# Design review of an antibody Fv against Paenibacillus 2-oxoglutarate dehydrogenase E1

Target, 2-oxoglutarate dehydrogenase E1 (possibly one domain of it): MKSITIIQPWATLIALGEKKYETRSWPTKHRGPLAIHAGKKIDKEACREHEIRKALERHGYTEDNLPTGAVVAICKLSDCLKSVDTWTDGYELEGRKLIYSPEYEFGDFTPGRFAWELADVNQLHEPIPAKGQQGLWNWEGVRV

Starting Fv: VH: QVQLQESGPGLVKPSETLSLTCTVSGFSVDDYAIHWVRQAPGKGLEWLGVIYSGGKTNYNTPFTSRLTISVDTSKNQFSLKLSSVTAADTAVYYCAREYRKSLDHWGQGTLVTVSS VL: EIVLTQSPDFQSVTPKEKVTITCRASQSVGNFLHWYQQKPDQSPKLLIKHADVLRSGIPSRFSGSGSGTDFTLTINSLEAEDAATYYCQQDRNRVWTFGQGTKLEIK

Predicted complex (target, then binder):
Amino acid sequence: MKSITIIQPWATLIALGEKKYETRSWPTKHRGPLAIHAGKKIDKEACREHEIRKALERHGYTEDNLPTGAVVAICKLSDCLKSVDTWTDGYELEGRKLIYSPEYEFGDFTPGRFAWELADVNQLHEPIPAKGQQGLWNWEGVRV
Amino acid sequence: QVQLQESGPGLVKPSETLSLTCTVSGFSVDDYAIHWVRQAPGKGLEWLGVIYSGGKTNYNTPFTSRLTISVDTSKNQFSLKLSSVTAADTAVYYCAREYRKSLDHWGQGTLVTVSS
Amino acid sequence: EIVLTQSPDFQSVTPKEKVTITCRASQSVGNFLHWYQQKPDQSPKLLIKHADVLRSGIPSRFSGSGSGTDFTLTINSLEAEDAATYYCQQDRNRVWTFGQGTKLEIK
């Protein structure tokens, strides 16, 4: 199964269904199953931002209890859309999709970047420890 | 490591075009928006405009007729051109990287003096 | 255009004192307000983003507060190295603006 490594808190925001898009500077042709791997790094500044902190707290998370070094969710990569415009408090993706708060606080939608649309997100009951890699990488989905 | 470096002529004659380059390293020009900010001697910061990774630009209202911001992805370079300069355009010019709606890395700045 | 007005324009301060700088926006910017420090002959440095989030590596004596139109930067125990000009900046709309700056000098 393809996996992508994402630093916290954004990996957990995806797992919780709060963050619907993963943003990257590069597009992908991959569609279908995607494992969300939480890297070892936690962006504590991001955890303290208003919309991020509120979303985490609704689910009992703080900067101090986020899982790291583990697969935290399985989802479906359904689309890869270029960000094409910005306005006050929002972004437009190709195909006239609009990104509003709080979604845009959960990613980097600067025009020219890519939003990976994530569907059918299933948070794992227990995170599965795994070593992360750059880019899209193959995760075997089993205990080592 | 993220680095930005402005370069260009230190002196420009009135009515000519001011032309600056921002050379970046430690990140791809395709990944981030780059802003230009200037500071007249002894004065505050003035936002000039932005170029997004897709090439779209937004300029501060007073500069819309005179300002051009562009990117050359093959050289990891951004450019600023300000036409029809006057002494009021004398300033230190900065390029800065946007990350999450704030300017997290700045160049050292380059002084441009507009004088006969 | 969103105008940011800082107060005071200038303040001479003694080390160890608490310093408060305000920024008032001409219309609501939510929490889309950031604070920069510029020491003499240096580039600006991001201190606080999104009103109250301290950037990594910035001393904990700095804090930010506020939302909407009224924002405050606080230095709880001033150090001599804090002599600088401080700017607020908003990103609420496509045209970004800076406050006029607040210069702090150490007595």

The site was largely acidic. In the starting model, VL CDR2 lay against target Glu45, Arg48 and Glu49, while VL CDR3 followed the strand and loop from target Asp85 to Asp89. VH CDR2 met target Asp85 and the loop at Thr110 and Pro111, and VH CDR3 reached target Trp10, Glu49, Tyr91 and Glu105. Residues are numbered sequentially along each chain, without an antibody numbering scheme.

All structures and binding outcomes here were computed, and none was measured.

1. VH S53I replaced a CDR2 serine that hydrogen-bonded to the backbone of target Pro111. With this substitution, the predicted association seemed to improve, and the candidate became the working design. VH Ile53 bonded to Pro111 backbone to backbone and rested against target Gly112 and Arg113. The added nonpolar contact probably outweighed the hydrogen bonds lost from VH Asp31 to target Arg113 and from VH Lys101 to target Tyr91.

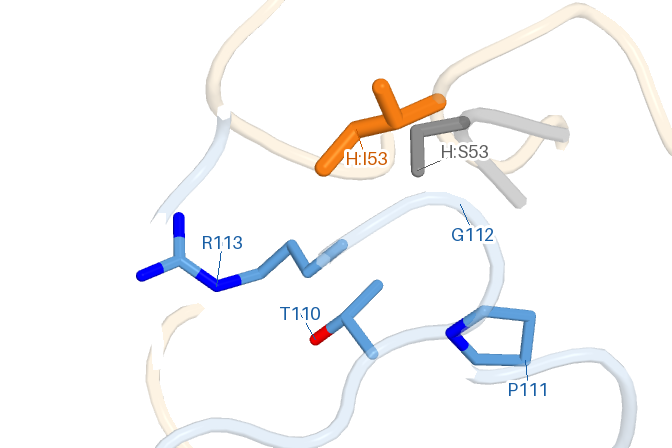
VH S53I, with the old side chain in gray, the new one in orange, and target Thr110, Pro111, Gly112 and Arg113 in blue. Only one of the repeated predictions is pictured each time, with dashes for its possible hydrogen bonds; the text follows the consensus of the predictions, so the two can differ.

2. VH Y52Q changed the neighboring tyrosine, which lay against target Thr110 and Pro111. The computed binding verdict was strongly unfavorable, and the tyrosine stayed. The candidate could not be placed reliably on the target, so its contacts offered no explanation. A flexible, polar amide may have been a poor substitute for a ring against proline.

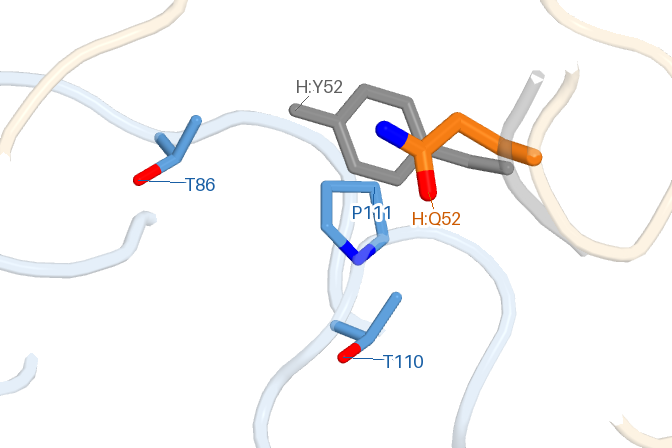
VH Y52Q beside target Thr86, Thr110 and Pro111.

3. VL N31Y replaced a CDR1 asparagine that only grazed target His50. The modelled interface was plausibly more stable afterward, and the substitution was carried forward. VL Tyr31 lay against that histidine and hydrogen-bonded to it, while VL Arg92 lost contact with target Thr88. The larger side chain apparently covered a surface that asparagine could scarcely reach.

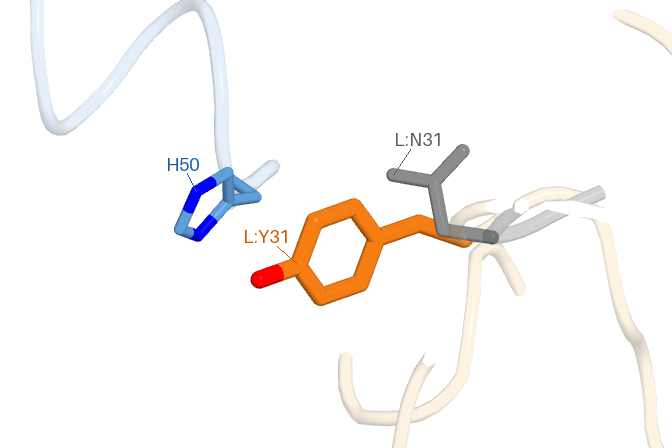
VL N31Y beside target His50.

4. VL R94K altered a CDR3 arginine that formed a salt bridge with target Asp85, bonded to the Thr86 backbone and leaned on Thr86 and Trp87. With lysine introduced, the prediction was essentially no change in binding, and arginine was retained. VL Lys94 kept the salt bridge and the packing against Thr86 but gave up the hydrogen bond and Trp87, suggesting that those were dispensable.

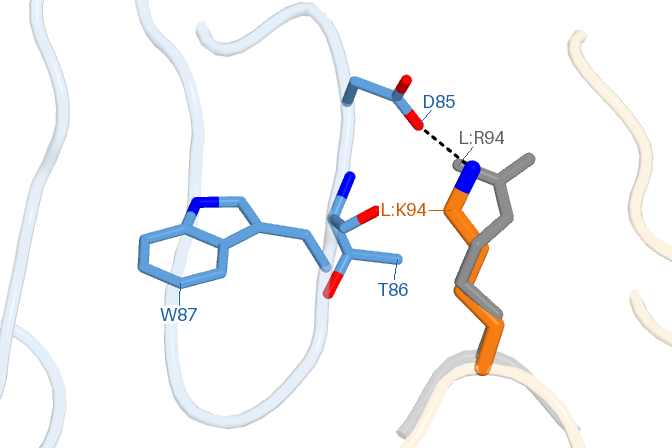
VL R94K with target Asp85, Thr86 and Trp87.

5. VH Y52R replaced the CDR2 tyrosine, which in the working design touched target Thr86 and Pro111. The modelled association seemed to deteriorate sharply, and the candidate was set aside. VH Arg52 touched target Thr110 instead. Among other shifts, VH Ile53 lost its backbone bond to target Pro111 and its contact with Gly112, while VH Tyr99 gained a hydrogen bond to target Asp43. As with glutamine, the likely problem was a strongly polar group where nonpolar packing was preferred.

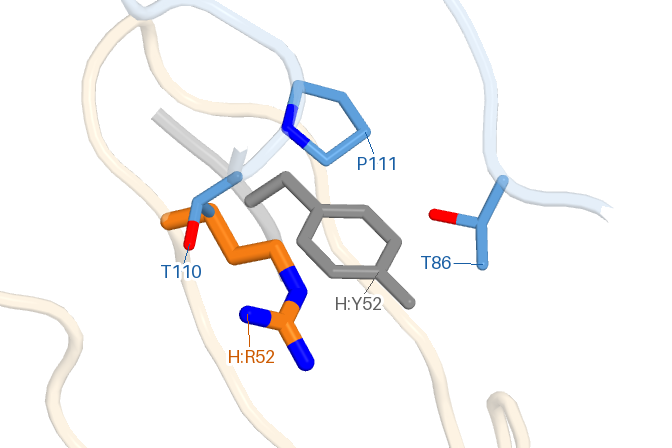
VH Y52R with target Thr86, Thr110 and Pro111.

6. VH K56N shortened a CDR2 lysine that rested against target Asp85. The predicted verdict on binding was unfavorable, so lysine remained. VH Asn56 no longer reached Asp85 and only brushed target Val84. Losing both length and positive charge beside the aspartate, which the lysine had salt-bridged in the starting model, probably accounted for the decline.

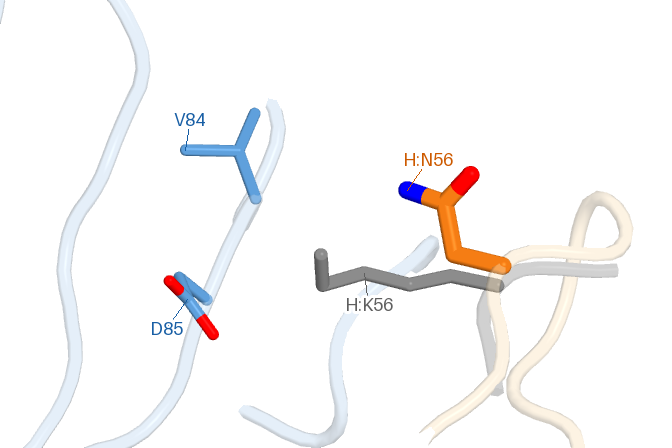
VH K56N near target Val84 and Asp85.

7. VL V53W enlarged a CDR2 valine nestled against target Glu45, Arg48 and Glu49. The interface after this substitution was predicted to be far less stable, and valine was kept. No dependable binding geometry emerged, leaving the cause uncertain. The indole may simply have been too bulky for the space beside the target helix.

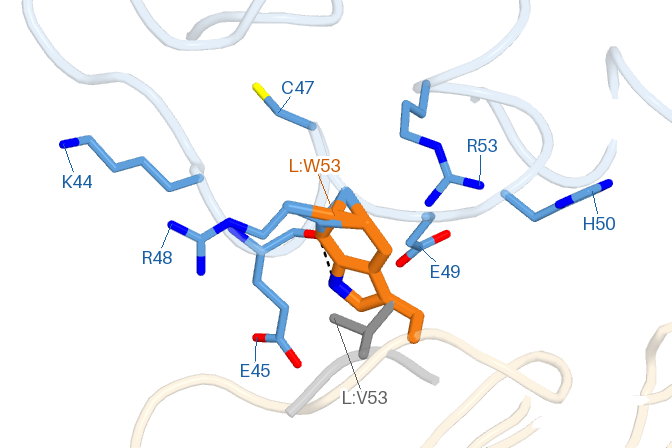
VL V53W amid target residues including Glu45, Arg48 and Glu49.

8. VH I53L exchanged the isoleucine that bonded to the target Pro111 backbone and contacted Gly112 and Arg113. With leucine in place, the computed verdict was no appreciable change, and the working design kept isoleucine. VH Leu53 preserved the backbone bond and the Gly112 contact but not the one with Arg113, while VH Tyr52 picked up target Thr110. Either branched hydrophobic residue appeared to suit this spot.

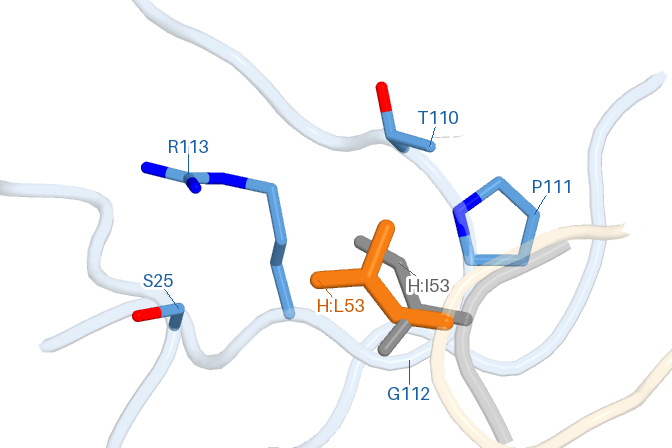
VH I53L with target Ser25 and Thr110 through Arg113.

9. VH R100K replaced a CDR3 arginine that paired with target Glu49 and hydrogen-bonded to the backbones of target Glu105 and Gly107. With lysine, the predicted association seemed to weaken, and the substitution was dropped. VH Lys100 held Glu49 and Glu105 but lost Gly107, and new contacts from VH Tyr52, Tyr99 and Lys101 did not compensate. Charge alone seemed insufficient here, perhaps because the broad guanidinium group can bridge more acceptors than an amine.

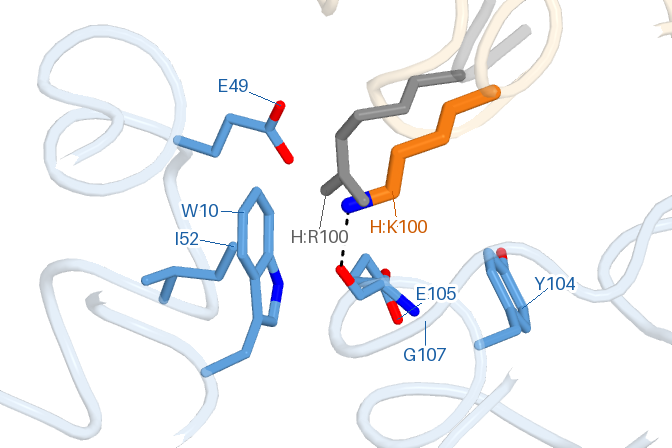
VH R100K among target residues including Trp10, Glu49, Glu105 and Gly107.

10. VL Y31F removed the hydroxyl from the tyrosine that lay against target His50 and hydrogen-bonded to it. The modelled binding verdict was neutral, and tyrosine stayed. VL Phe31 kept the ring contact without the bond, and VL Arg92 regained target Thr88. This suggested that the advantage over asparagine came mainly from the ring.

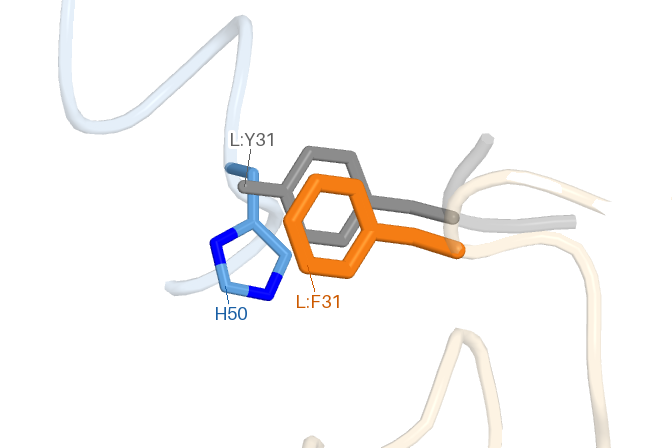
VL Y31F next to target His50.

11. VH D31Q changed a CDR1 aspartate that hydrogen-bonded to target Ser25. The computed interface was plausibly as stable as before, and the working design was left alone. VH Gln31 lost that bond and made only glancing contact with target Arg113, while VH Tyr52 gained target Thr110. Neither the charge nor the Ser25 bond appeared essential.

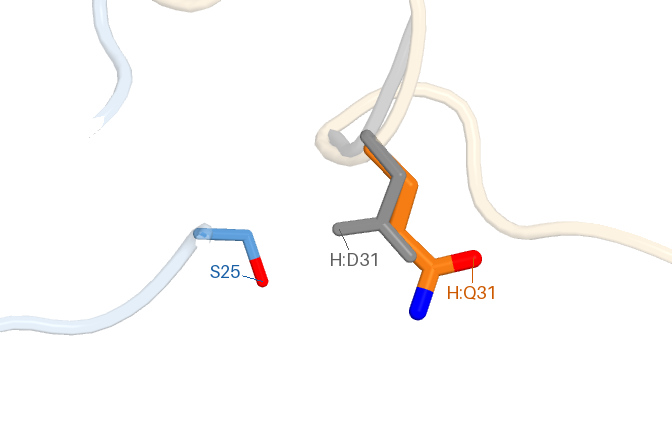
VH D31Q near target Ser25.

12. VH Y52I put an aliphatic side chain in place of the tyrosine touching target Thr86 and Pro111. Once it was introduced, the predicted verdict was little or no change, and tyrosine was retained. VH Ile52 contacted target Thr110, VH Tyr99 engaged target Asp43, and VL Arg92 bonded to the target Thr88 backbone. Meanwhile, VH Asp31 lost target Ser25, and VH Ile53 lost target Pro111 and Gly112. Those Ile53 losses had also accompanied Y52R, so hydrophobic character at position 52 better explained why isoleucine was tolerated where arginine and glutamine were not.

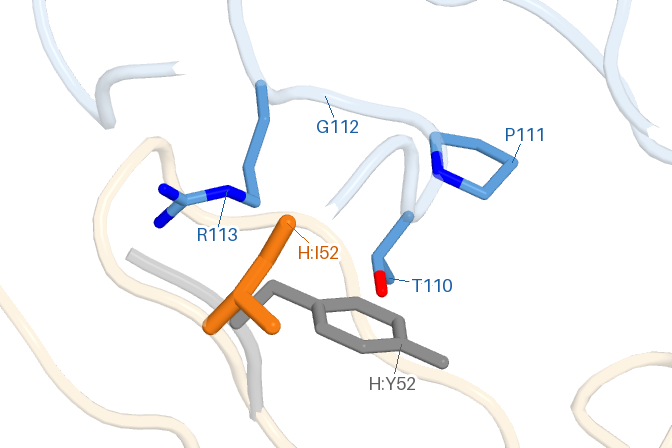
VH Y52I with target Thr110 through Arg113, the previous binder superimposed on the new pose.

13. VL F32R replaced a CDR1 phenylalanine that sat against target Tyr104 and Glu105. With arginine, the modelled association seemed to improve, and this candidate became the working design. VL Arg32 still lay against Tyr104, formed salt bridges with target Asp89 and Glu105, and hydrogen-bonded to target Ser101. VL Arg92 also regained target Thr88. The long side chain probably preserved packing while adding a charge that complemented the nearby acids.

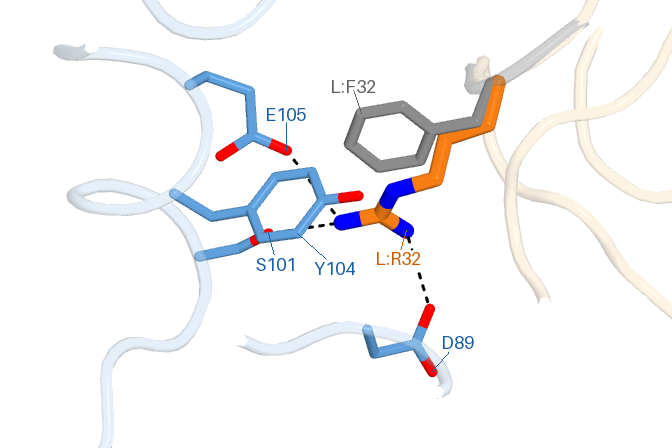
VL F32R with target Asp89, Ser101, Tyr104 and Glu105.

14. VL R94K was tried on the updated working design, where the arginine paired with target Asp85, bonded to the Thr86 backbone and touched Trp87. The predicted binding verdict was again neutral, and arginine stayed. VL Lys94 kept the salt bridge and rested on Thr86, while VH Arg100 gained a hydrogen bond to the target Gly107 backbone and VH Lys101 to target Thr86. Either positive residue seemed adequate opposite Asp85.

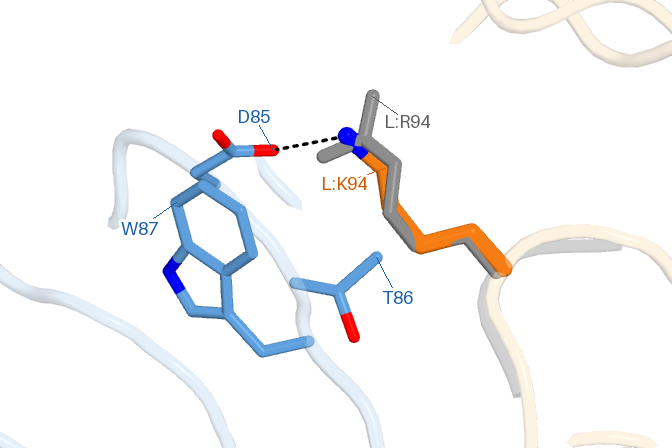
VL R94K alongside target Asp85, Thr86 and Trp87.

The best design overall carried VH S53I + VL N31Y + VL F32R. It was predicted to bind far better than the starting Fv, and its interface was modelled with confidence.

Final Fv: VH: QVQLQESGPGLVKPSETLSLTCTVSGFSVDDYAIHWVRQAPGKGLEWLGVIYIGGKTNYNTPFTSRLTISVDTSKNQFSLKLSSVTAADTAVYYCAREYRKSLDHWGQGTLVTVSS VL: EIVLTQSPDFQSVTPKEKVTITCRASQSVGYRLHWYQQKPDQSPKLLIKHADVLRSGIPSRFSGSGSGTDFTLTINSLEAEDAATYYCQQDRNRVWTFGQGTKLEIK

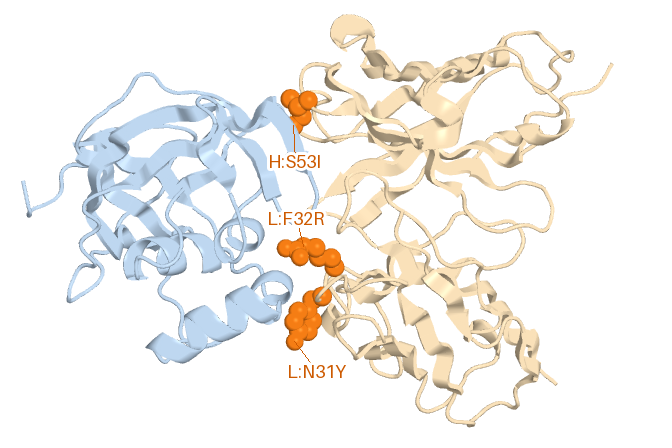
The whole final complex, with the target in pale blue, the binder in pale orange and the side chains that differ from the start as orange spheres.

The predictions favored positive side chains facing the target's acids. These were arginine at VL 32 between target Asp89 and Glu105, arginine rather than lysine at VH 100 by target Glu49, and lysine at VH 56 with either lysine or arginine at VL 94 by target Asp85. They also favored hydrophobic packing along target Thr110 to Arg113, from tyrosine or isoleucine at VH 52 and isoleucine or leucine at VH 53, and an aromatic ring at VL 31 against target His50. VH 31 accepted aspartate or glutamine. The predictions argued against a strongly polar or charged residue at VH 52, a short neutral one at VH 56, and tryptophan's bulk in place of the compact valine at VL 53.